Design review of a minibinder against nicotinic acid mononucleotide adenyltransferase

The target was nicotinic acid mononucleotide adenyltransferase from Flavicella.

Target sequence: MKKLLMIVFVMTAFVLNAQDITANNKVNTPKYEKEGNLVKVTKFYSTGEVREQGFYDAEKKLTGKWIQFNKQGKKTTIAHYYKGAKVGKWFVWKGETLLEVDYEASRIASVNEWKGGASVIADN

Starting binder sequence: GPKSRSEYERIIRENAPGENPKKEKEDQEEAAREISIILLYLKKGTSILENGESIEEAIKLFEKAAKKAKNYKIMHQTIKEVLIVLKELQ

In silico complex, binder last:
């Protein structure tokens, strides 16, 4: 009897909390960590796997290296930002295709496309 | 054939980390729908226990909830722990 009443109480509280979390779109909300003058963010899929990691600067702009993952934990994008602008070298995996992109001042400077280990024609 | 520059820009935009709130919202909305079904089973099972009705029926409902919750690790584990205690009370 006492254990049964405890279960009812715990489950009622659990259900109410879970309803609040889902109604407010807070299932596995991002984790923020201060790293010097930067803020590291880890964002998750609703199922708990890491979706992406990256940094914000003191002005809350995207900066540094950002990595996006699929649910199997494989990298699907490696990106670089500076003060919110796309910079440096980017890699985007989509199916069997890899895009290798070089950015200069938020503009694509070059693209190489690789498919099944072979280069496809890209802008040089 | 080779893609145009605008096609590459679209592919990159759609896959850029930190810049896709629509995909994040869609994932959350799908989770809300799936979790609502799980909670329906938990609510019904909890009500059966609260009313002093069959513990066996509550266990069946909690087992359905656990099966549906397998992709939500913390929720799944919580339901499984409650099931262990309920089965000891039979």
């Amino acid at each position: 009897m006492k254990k049964l009443l405890m279960i009812v109480f715990v489950m009622t509280a659990f259900v109410l909390n879970a309803q609040d979390i889902t109604a407010n779109n807070k299932v596995n909300t991002p984790k923020y960590e201060k790293e010097g003058n930067l803020v590291k963010v880890t964002k998750f899929y609703s199922t708990g796997e890491v979706r992406e990691q990256g940094f914000y600067d003191a002005e809350k702009k995207l900066t540094g290296k950002w990595i996006q993952f699929n649910k199997q934990g494989k990298k699907t994008t490696i990106a670089h930002y500076y003060k919110g602008a796309k910079v440096g070298k980017w890699f985007v995996w989509k199916g069997e295709t890899l895009l290798e992109v070089d950015y200069e001042a938020s503009r694509i400077a070059s693209v190489n496309e690789w498919k099944g280990g072979a280069s496809v024609i890209a802008d040089n | 054939g080779p893609k145009s520059r605008s096609e590459y820009e679209r592919i990159i935009r759609e896959n850029a980390p930190g810049e896709n709130p629509k995909k994040e919202k869609e994932d959350q909305e799908e989770a809300a729908r799936e979790i609502s079904i799980i909670l329906l089973y938990l609510k019904k099972g909890t009500s059966i226990l609260e009313n002093g009705e069959s513990i066996e029926e509550a266990i069946k409902l909690f087992e359905k909830a656990a099966k549906k919750a397998k992709n939500y690790k913390i929720m799944h584990q919580t339901i499984k722990e409650v099931l262990i205690v309920l089965k000891e009370l039979q």

Every structure and effect described here was predicted by computation, and none was confirmed by experiment.

The first design made the swap A32I in helix 2 of the binder, where Ala32 only grazed the target's Thr22. Predicted binding was about the same. Isoleucine rested against Thr22, apparently too small a gain to matter, and the starting binder remained the parent sequence, the best so far and the basis for further swaps.

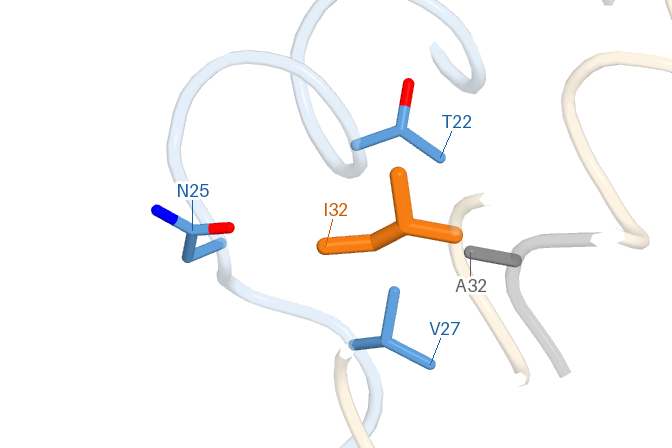
A32I beside target Thr22, Asn25 and Val27, with the old side chain gray, the new one orange and target residues blue. Only one of the repeated predictions is pictured each time, with dashes for its possible hydrogen bonds; the text counts only contacts that most of the models share.

Next came R5Q+Y8V+L49F. In binder helix 1, Arg5 had hydrogen-bonded to the backbone of target Ile108, while Tyr8 lay against target Leu99 and Val111 and bonded to Glu113. Binder Leu49 had touched target Leu4. The design was predicted to bind more weakly and was dropped. Gln5 found no stable partner, Val8 kept only the nonpolar contacts, and Phe49 moved to target Val8. A looser hold by helix 1 may have contributed, although no swap was isolated.

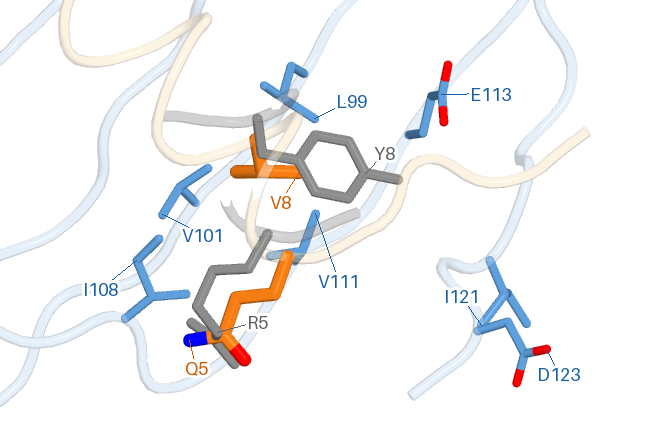
Y8V and R5Q near target Leu99, Ile108, Val111 and Glu113.

In E19Q+A32G+Y72E, binder Glu19 had leaned on target Leu62 and Tyr81 and formed a salt bridge with Lys86. Binder Ala32 had grazed target Thr22, and Tyr72 had touched target Thr47. The modelled interaction got weaker. Gln19 lost the salt bridge, Glu72 paired with target Lys71, and binder Asp27 let go of target Ser46. The new charge pair probably did not repay those polar losses.

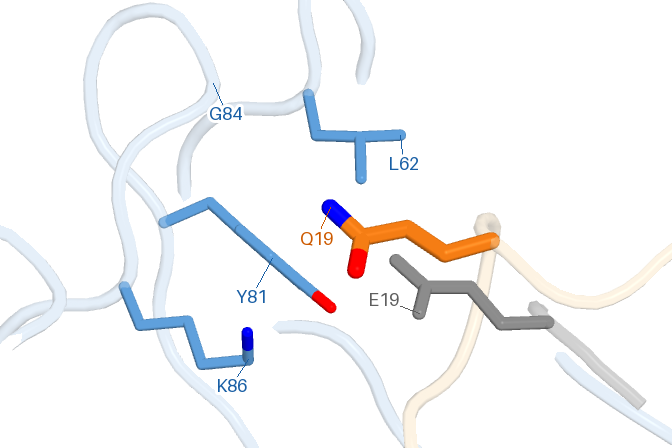
E19Q with target Leu62, Tyr81, Gly84 and Lys86.

A16S changed a binder loop alanine that sat against target Trp90. The swap was expected to make little difference and was not kept. Serine held the same contact, suggesting that either small side chain fitted there.

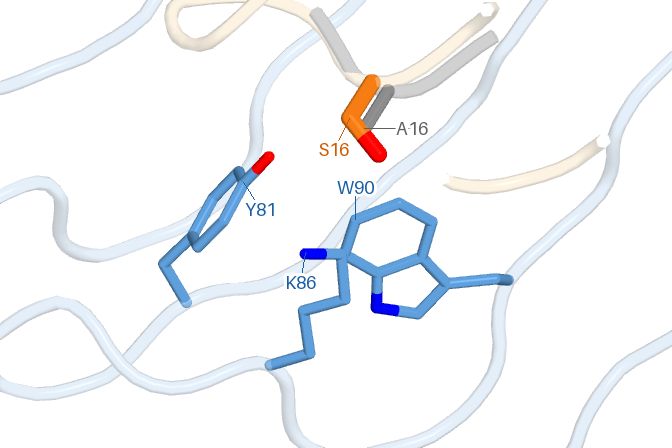
A16S beside target Tyr81, Lys86 and Trp90.

Q28R+N71K+L89F followed. Binder Gln28 had touched target Asn25 and bonded to the backbone of Val27, Asn71 had brushed target Thr47, and Leu89 had met target Lys3 and Leu4. Predicted binding stayed level, and the parent sequence stood. Arg28 made only glancing contacts, Lys71 settled against Thr47, and Phe89 kept the leucine's partners. Salt bridges were both gained and lost elsewhere, so small effects may have cancelled.

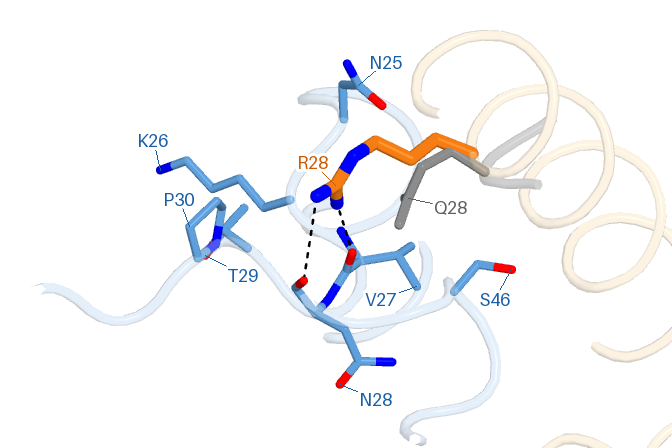
Q28R near target Asn25, Val27, Thr29, Pro30 and Ser46.

K3I+L42K+V82H replaced binder Lys3, which paired with target Glu113, Leu42, which lay against target Met11, Phe14 and Val15, and Val82, which also met Met11. Together the swaps were expected to hurt. The binder shifted, with Lys42 reaching target Asn17 and Asp20, His82 meeting target Phe9, Ala13 and Leu16, and Ile3 touching Glu113 without a salt bridge. Polar side chains probably suited the greasy face around Met11 poorly.

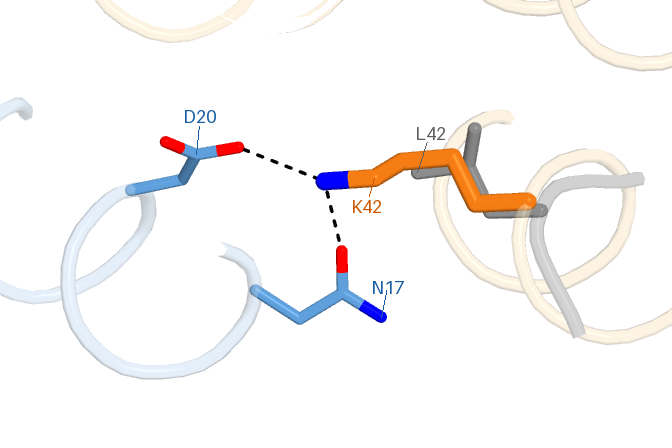
L42K with target Asn17 and Asp20, the old binder laid onto the new pose.

E19R+I35Q+L89F altered the binder glutamate paired with target Lys86, the isoleucine on target Thr22 and the leucine on target Lys3 and Leu4. This design was predicted to bind far more weakly. Arg19 had no lasting contact, Gln35 hydrogen-bonded to Thr22, and Phe89 kept the same partners. Since L89F had been tolerated in another combination, the likelier causes were a positive charge near Lys86, the loss of nonpolar contact at binder position 35, or both.

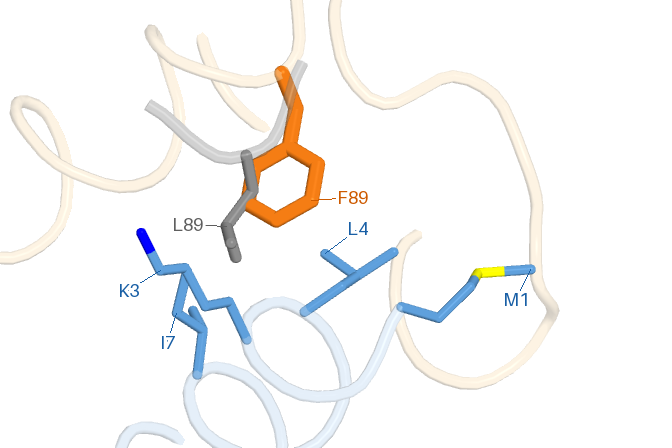
L89F with target Met1, Lys3, Leu4 and Ile7, the old binder laid onto the new pose.

R5M+Y8H+L86F returned to binder Arg5 and Tyr8, bonded to target Ile108 and Glu113 respectively, and also changed Leu86, which touched target Ile7. The modelled interaction weakened. Met5 traded its hydrogen bond for contact with target Ile108 and Val111, His8 preserved the tyrosine's contacts, and Phe86 added target Leu4. Binder helix 2 lost contacts with target Met11, Thr22 and Val27, which may have outweighed the local gains.

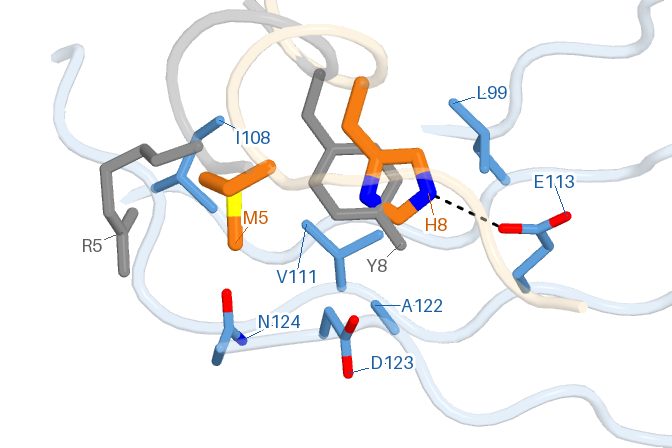
Y8H and R5M near target Leu99, Ile108, Val111 and Glu113.

Before A16D+E19D+D27N, binder Ala16 had rested on target Trp90, Glu19 had reached target Leu62, Tyr81 and Lys86, and Asp27 had hydrogen-bonded to target Ser46. Weaker binding was predicted. Asp16 took over the salt bridge to Lys86 but left Trp90, the shorter Asp19 held nothing steadily, and Asn27 lost Ser46. Moving the charge pair apparently could not make up for the packing and hydrogen bonds given up.

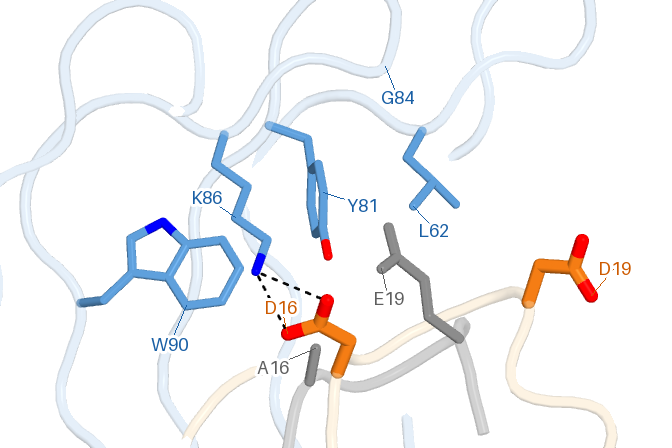
A16D and E19D with target Leu62, Tyr81, Lys86 and Trp90.

I38M changed an isoleucine in binder helix 2 that had no consistent contact with the target. The design was predicted to bind more tightly and became the parent sequence. Met38 reached target Phe14, and binder Ile79 now touched that ring too. The longer, unbranched methionine probably spanned a gap that isoleucine could not, helping to enclose the aromatic side chain.

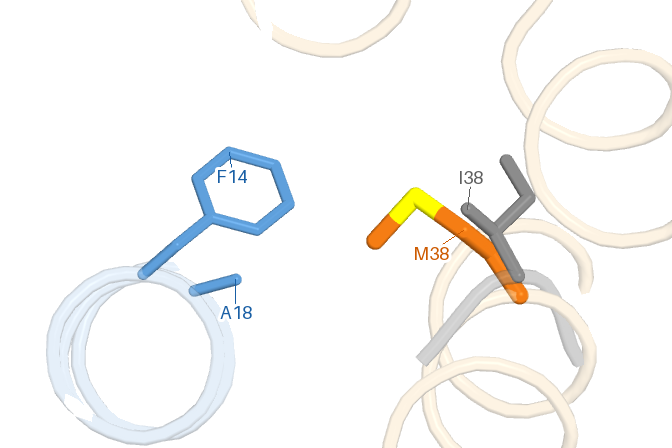
I38M beside target Phe14 and Ala18.

On that background, F62L+N71Q+Y72F changed binder Phe62, which touched target Met11, Asn71, which brushed target Thr47, and Tyr72, which lay on target Ser46 and Thr47. The combination was expected to hurt and was set aside. Leu62 still met Met11 and Gln71 touched Thr47, but Phe72 scarcely reached Ser46. The tyrosine hydroxyl may have suited this polar loop, though the smaller residue at binder position 62 could also have mattered.

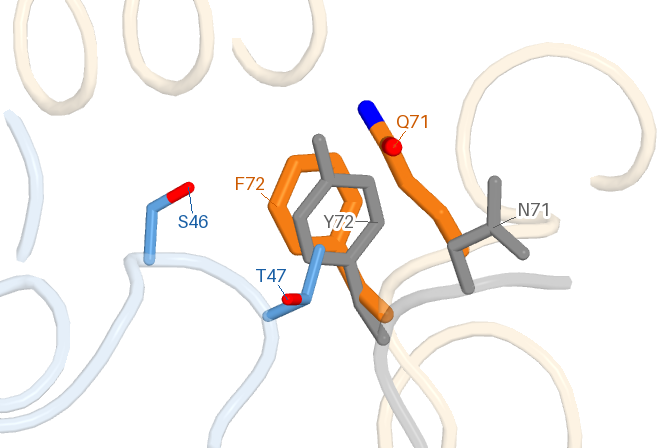
Y72F and N71Q beside target Ser46 and Thr47.

M38E+L42D+Y72N replaced binder Met38 on target Phe14, Leu42 on target Met11, Phe14 and Val15, and Tyr72 on target Ser46 and Thr47. The modelled interaction became far weaker. The binder could not be placed reliably, so no new contacts could be read. The cost of burying negative charges against a hydrophobic helix was a plausible cause.

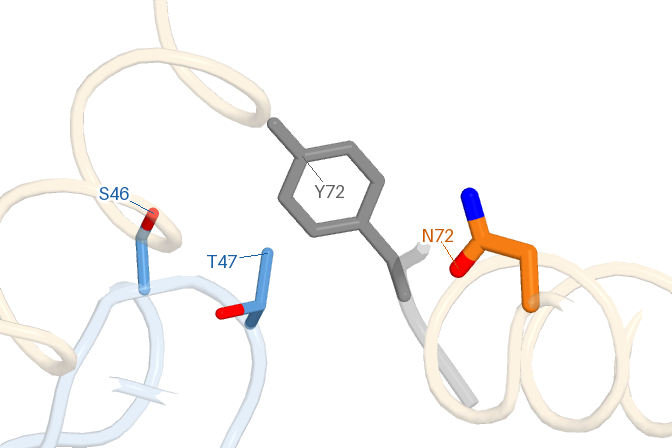
Y72N with target Ser46 and Thr47, the variant laid onto the earlier design's pose.

A16S was then made on the parent sequence carrying Met38, where binder Ala16 still touched target Trp90. Predicted binding was again essentially unchanged, and alanine stayed. Serine kept the Trp90 contact, and binder Ile12 slipped off target Ile108 at no evident cost.

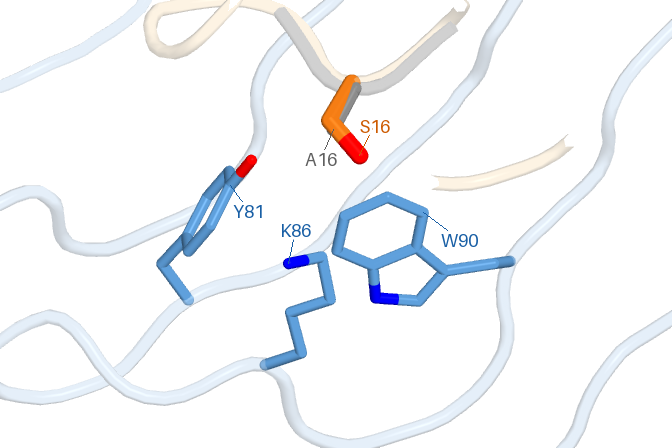
A16S with target Tyr81, Lys86 and Trp90.

Q28N+A32I+L42V lay entirely in binder helix 2. Gln28 had contacted target Asn25 and Val27, Ala32 had grazed target Thr22, and Leu42 had covered target Met11, Phe14 and Val15. The modelled interaction got stronger, and all three swaps joined Met38 in the parent sequence. Asn28 lost the hydrogen bond to Val27, Ile32 lay against both Thr22 and Val27, and Val42 kept the leucine's partners. Binder Met75 also gained target Ala18. Because A32I alone had been neutral earlier, the shorter residues at 28 and 42 may have allowed a closer fit, but the credit could not be divided.

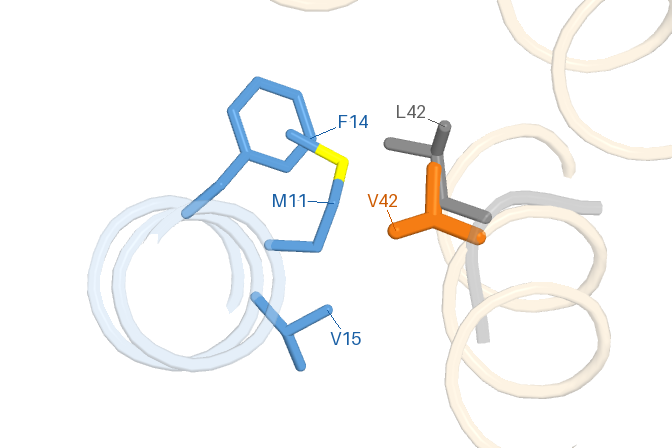
L42V against target Met11, Phe14 and Val15.

In Y8F+N28E+M75F, binder Tyr8 had contacted target Leu99, Val111 and Glu113, Asn28 had skimmed target Asn25 and Val27, and Met75 had touched target Phe14 and Ala18. The swaps were expected neither to help nor to hurt and were not kept. Phe8 lost the bond to Glu113, Glu28 rested on Val27, and Phe75 added target Ile21. Either that bond was worth little or the added packing offset its loss.

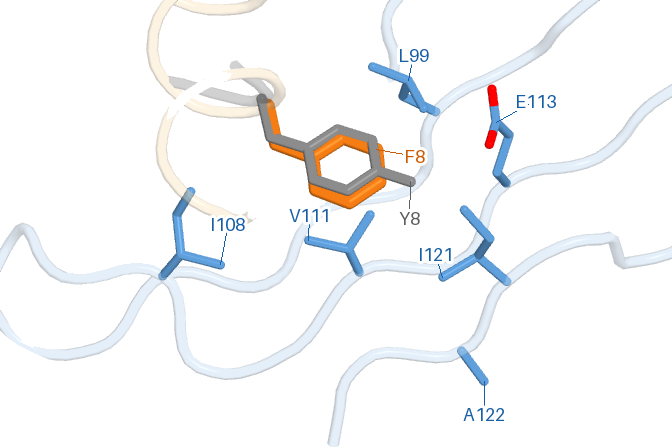
Y8F near target Leu99, Ile108, Val111 and Glu113.

Y8R changed only the binder tyrosine that lay on target Leu99 and Val111 and bonded to Glu113. Predicted affinity held about steady, leaving the parent sequence in place. Arg8 kept Leu99 and formed a salt bridge and a hydrogen bond with target Asp123. These perhaps compensated for binder Lys3 losing its salt bridge and binder Arg5 its hydrogen bond.

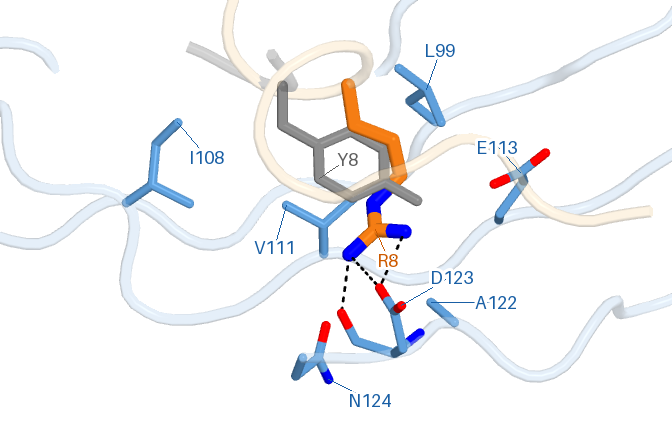
Y8R near target Leu99, Val111, Glu113 and Asp123.

T78Y+L86I+L89W altered binder helix 4, where Thr78 had touched target Phe14, Leu86 target Ile7, and Leu89 target Lys3 and Leu4. The design was predicted to bind more weakly. Tyr78 added target Val10, Ile86 fell out of contact, and Trp89 exchanged Leu4 for target Met6 and Ile7. The bulky rings or the differently branched isoleucine may have spoiled the fit between the helices.

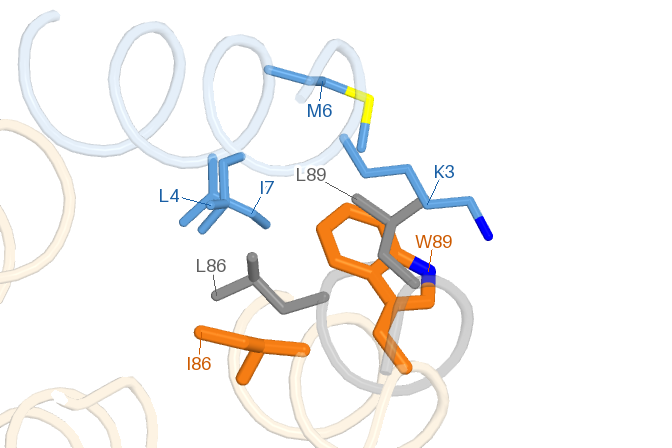
L89W and L86I beside target Lys3, Leu4, Met6 and Ile7.

A16S+E19L+P21Y involved binder Ala16 on target Trp90, Glu19 on target Leu62, Tyr81 and Lys86, and Pro21, which had no regular partner. The modelled interaction was about as strong as before, and the swaps were not adopted. Leu19 kept Leu62 and Tyr81, Ser16 hydrogen-bonded to Lys86, and Tyr21 remained unengaged. The salt bridge thus seemed dispensable here, possibly because the packing survived and Lys86 had another partner.

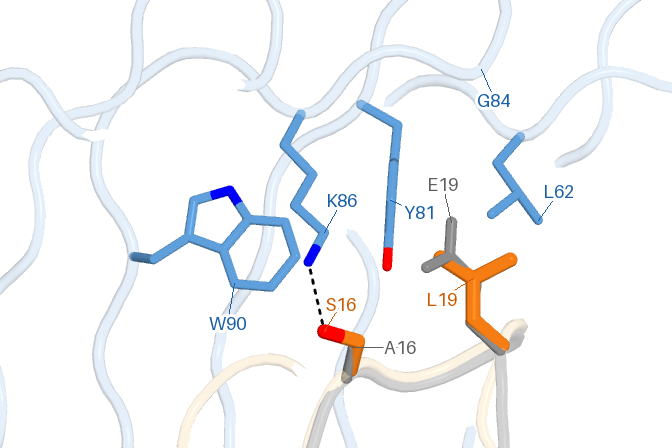
E19L and A16S with target Leu62, Tyr81, Lys86 and Trp90.

E50I replaced a glutamate in binder helix 2 that rested on target Val8. No real change in binding was predicted, and the swap was not kept. Ile50 touched Val8 while binder Thr46 lost it, so the more hydrophobic residue may simply have redistributed the packing.

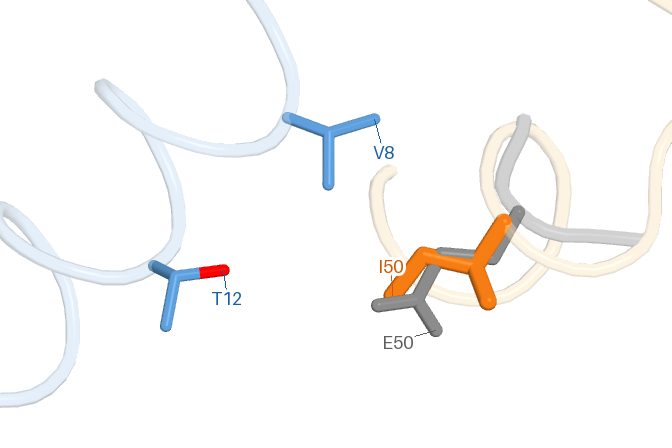
E50I beside target Val8 and Thr12.

The best design overall carried Q28N+A32I+I38M+L42V. It was predicted to bind far more tightly than the starting binder, with a confidently modelled interface.

Final binder sequence: GPKSRSEYERIIRENAPGENPKKEKEDNEEAIREISIMLLYVKKGTSILENGESIEEAIKLFEKAAKKAKNYKIMHQTIKEVLIVLKELQ

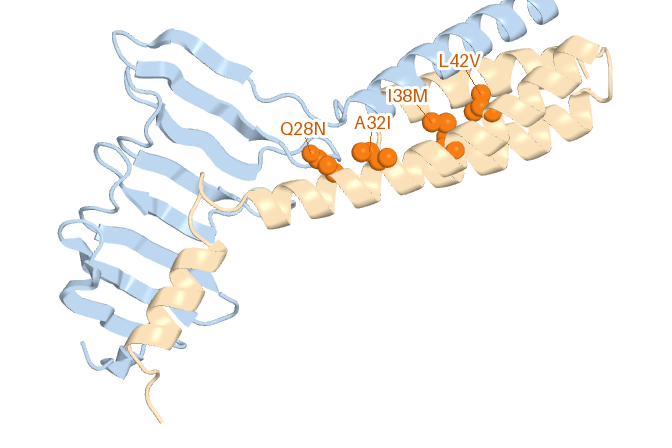
The whole final complex, with the target pale blue, the binder pale orange and the side chains that differ from the start as orange spheres.

The predictions favored a nonpolar binder surface along the target's N-terminal helical stretch, especially around Met11, Phe14 and Val15. Methionine at binder position 38 was the only swap predicted to help on its own. Around it, the favored design had valine at 42, where leucine also fitted, and Leu39, Phe62, Met75, Ile79, Val82 and Leu86. Binder Ile32 and Ile35 extended this surface to target Thr22, with Ile32 part of a gain only alongside Asn28 and Val42.

Elsewhere, the models favored keeping binder Ile12 and Pro17 against the target's strands, a small residue at 16, and a side chain at 19 able to reach target Leu62 and Tyr81, either glutamate or leucine accompanied by Ser16. Binder Glu24 paired with target Lys43 and Arg51, while binder Asp27 and Tyr72 held target Ser46. Binder position 8 accepted tyrosine, phenylalanine or arginine, and position 50 glutamate or isoleucine.

The predictions disfavored designs with charges at binder positions 38 or 42, arginine or aspartate at 19, glutamine at 35, or large rings added together at 78 and 89, as well as every design that replaced Arg5, Tyr72 or Leu86. All of these cautions came from combined swaps, so none was established for a single position.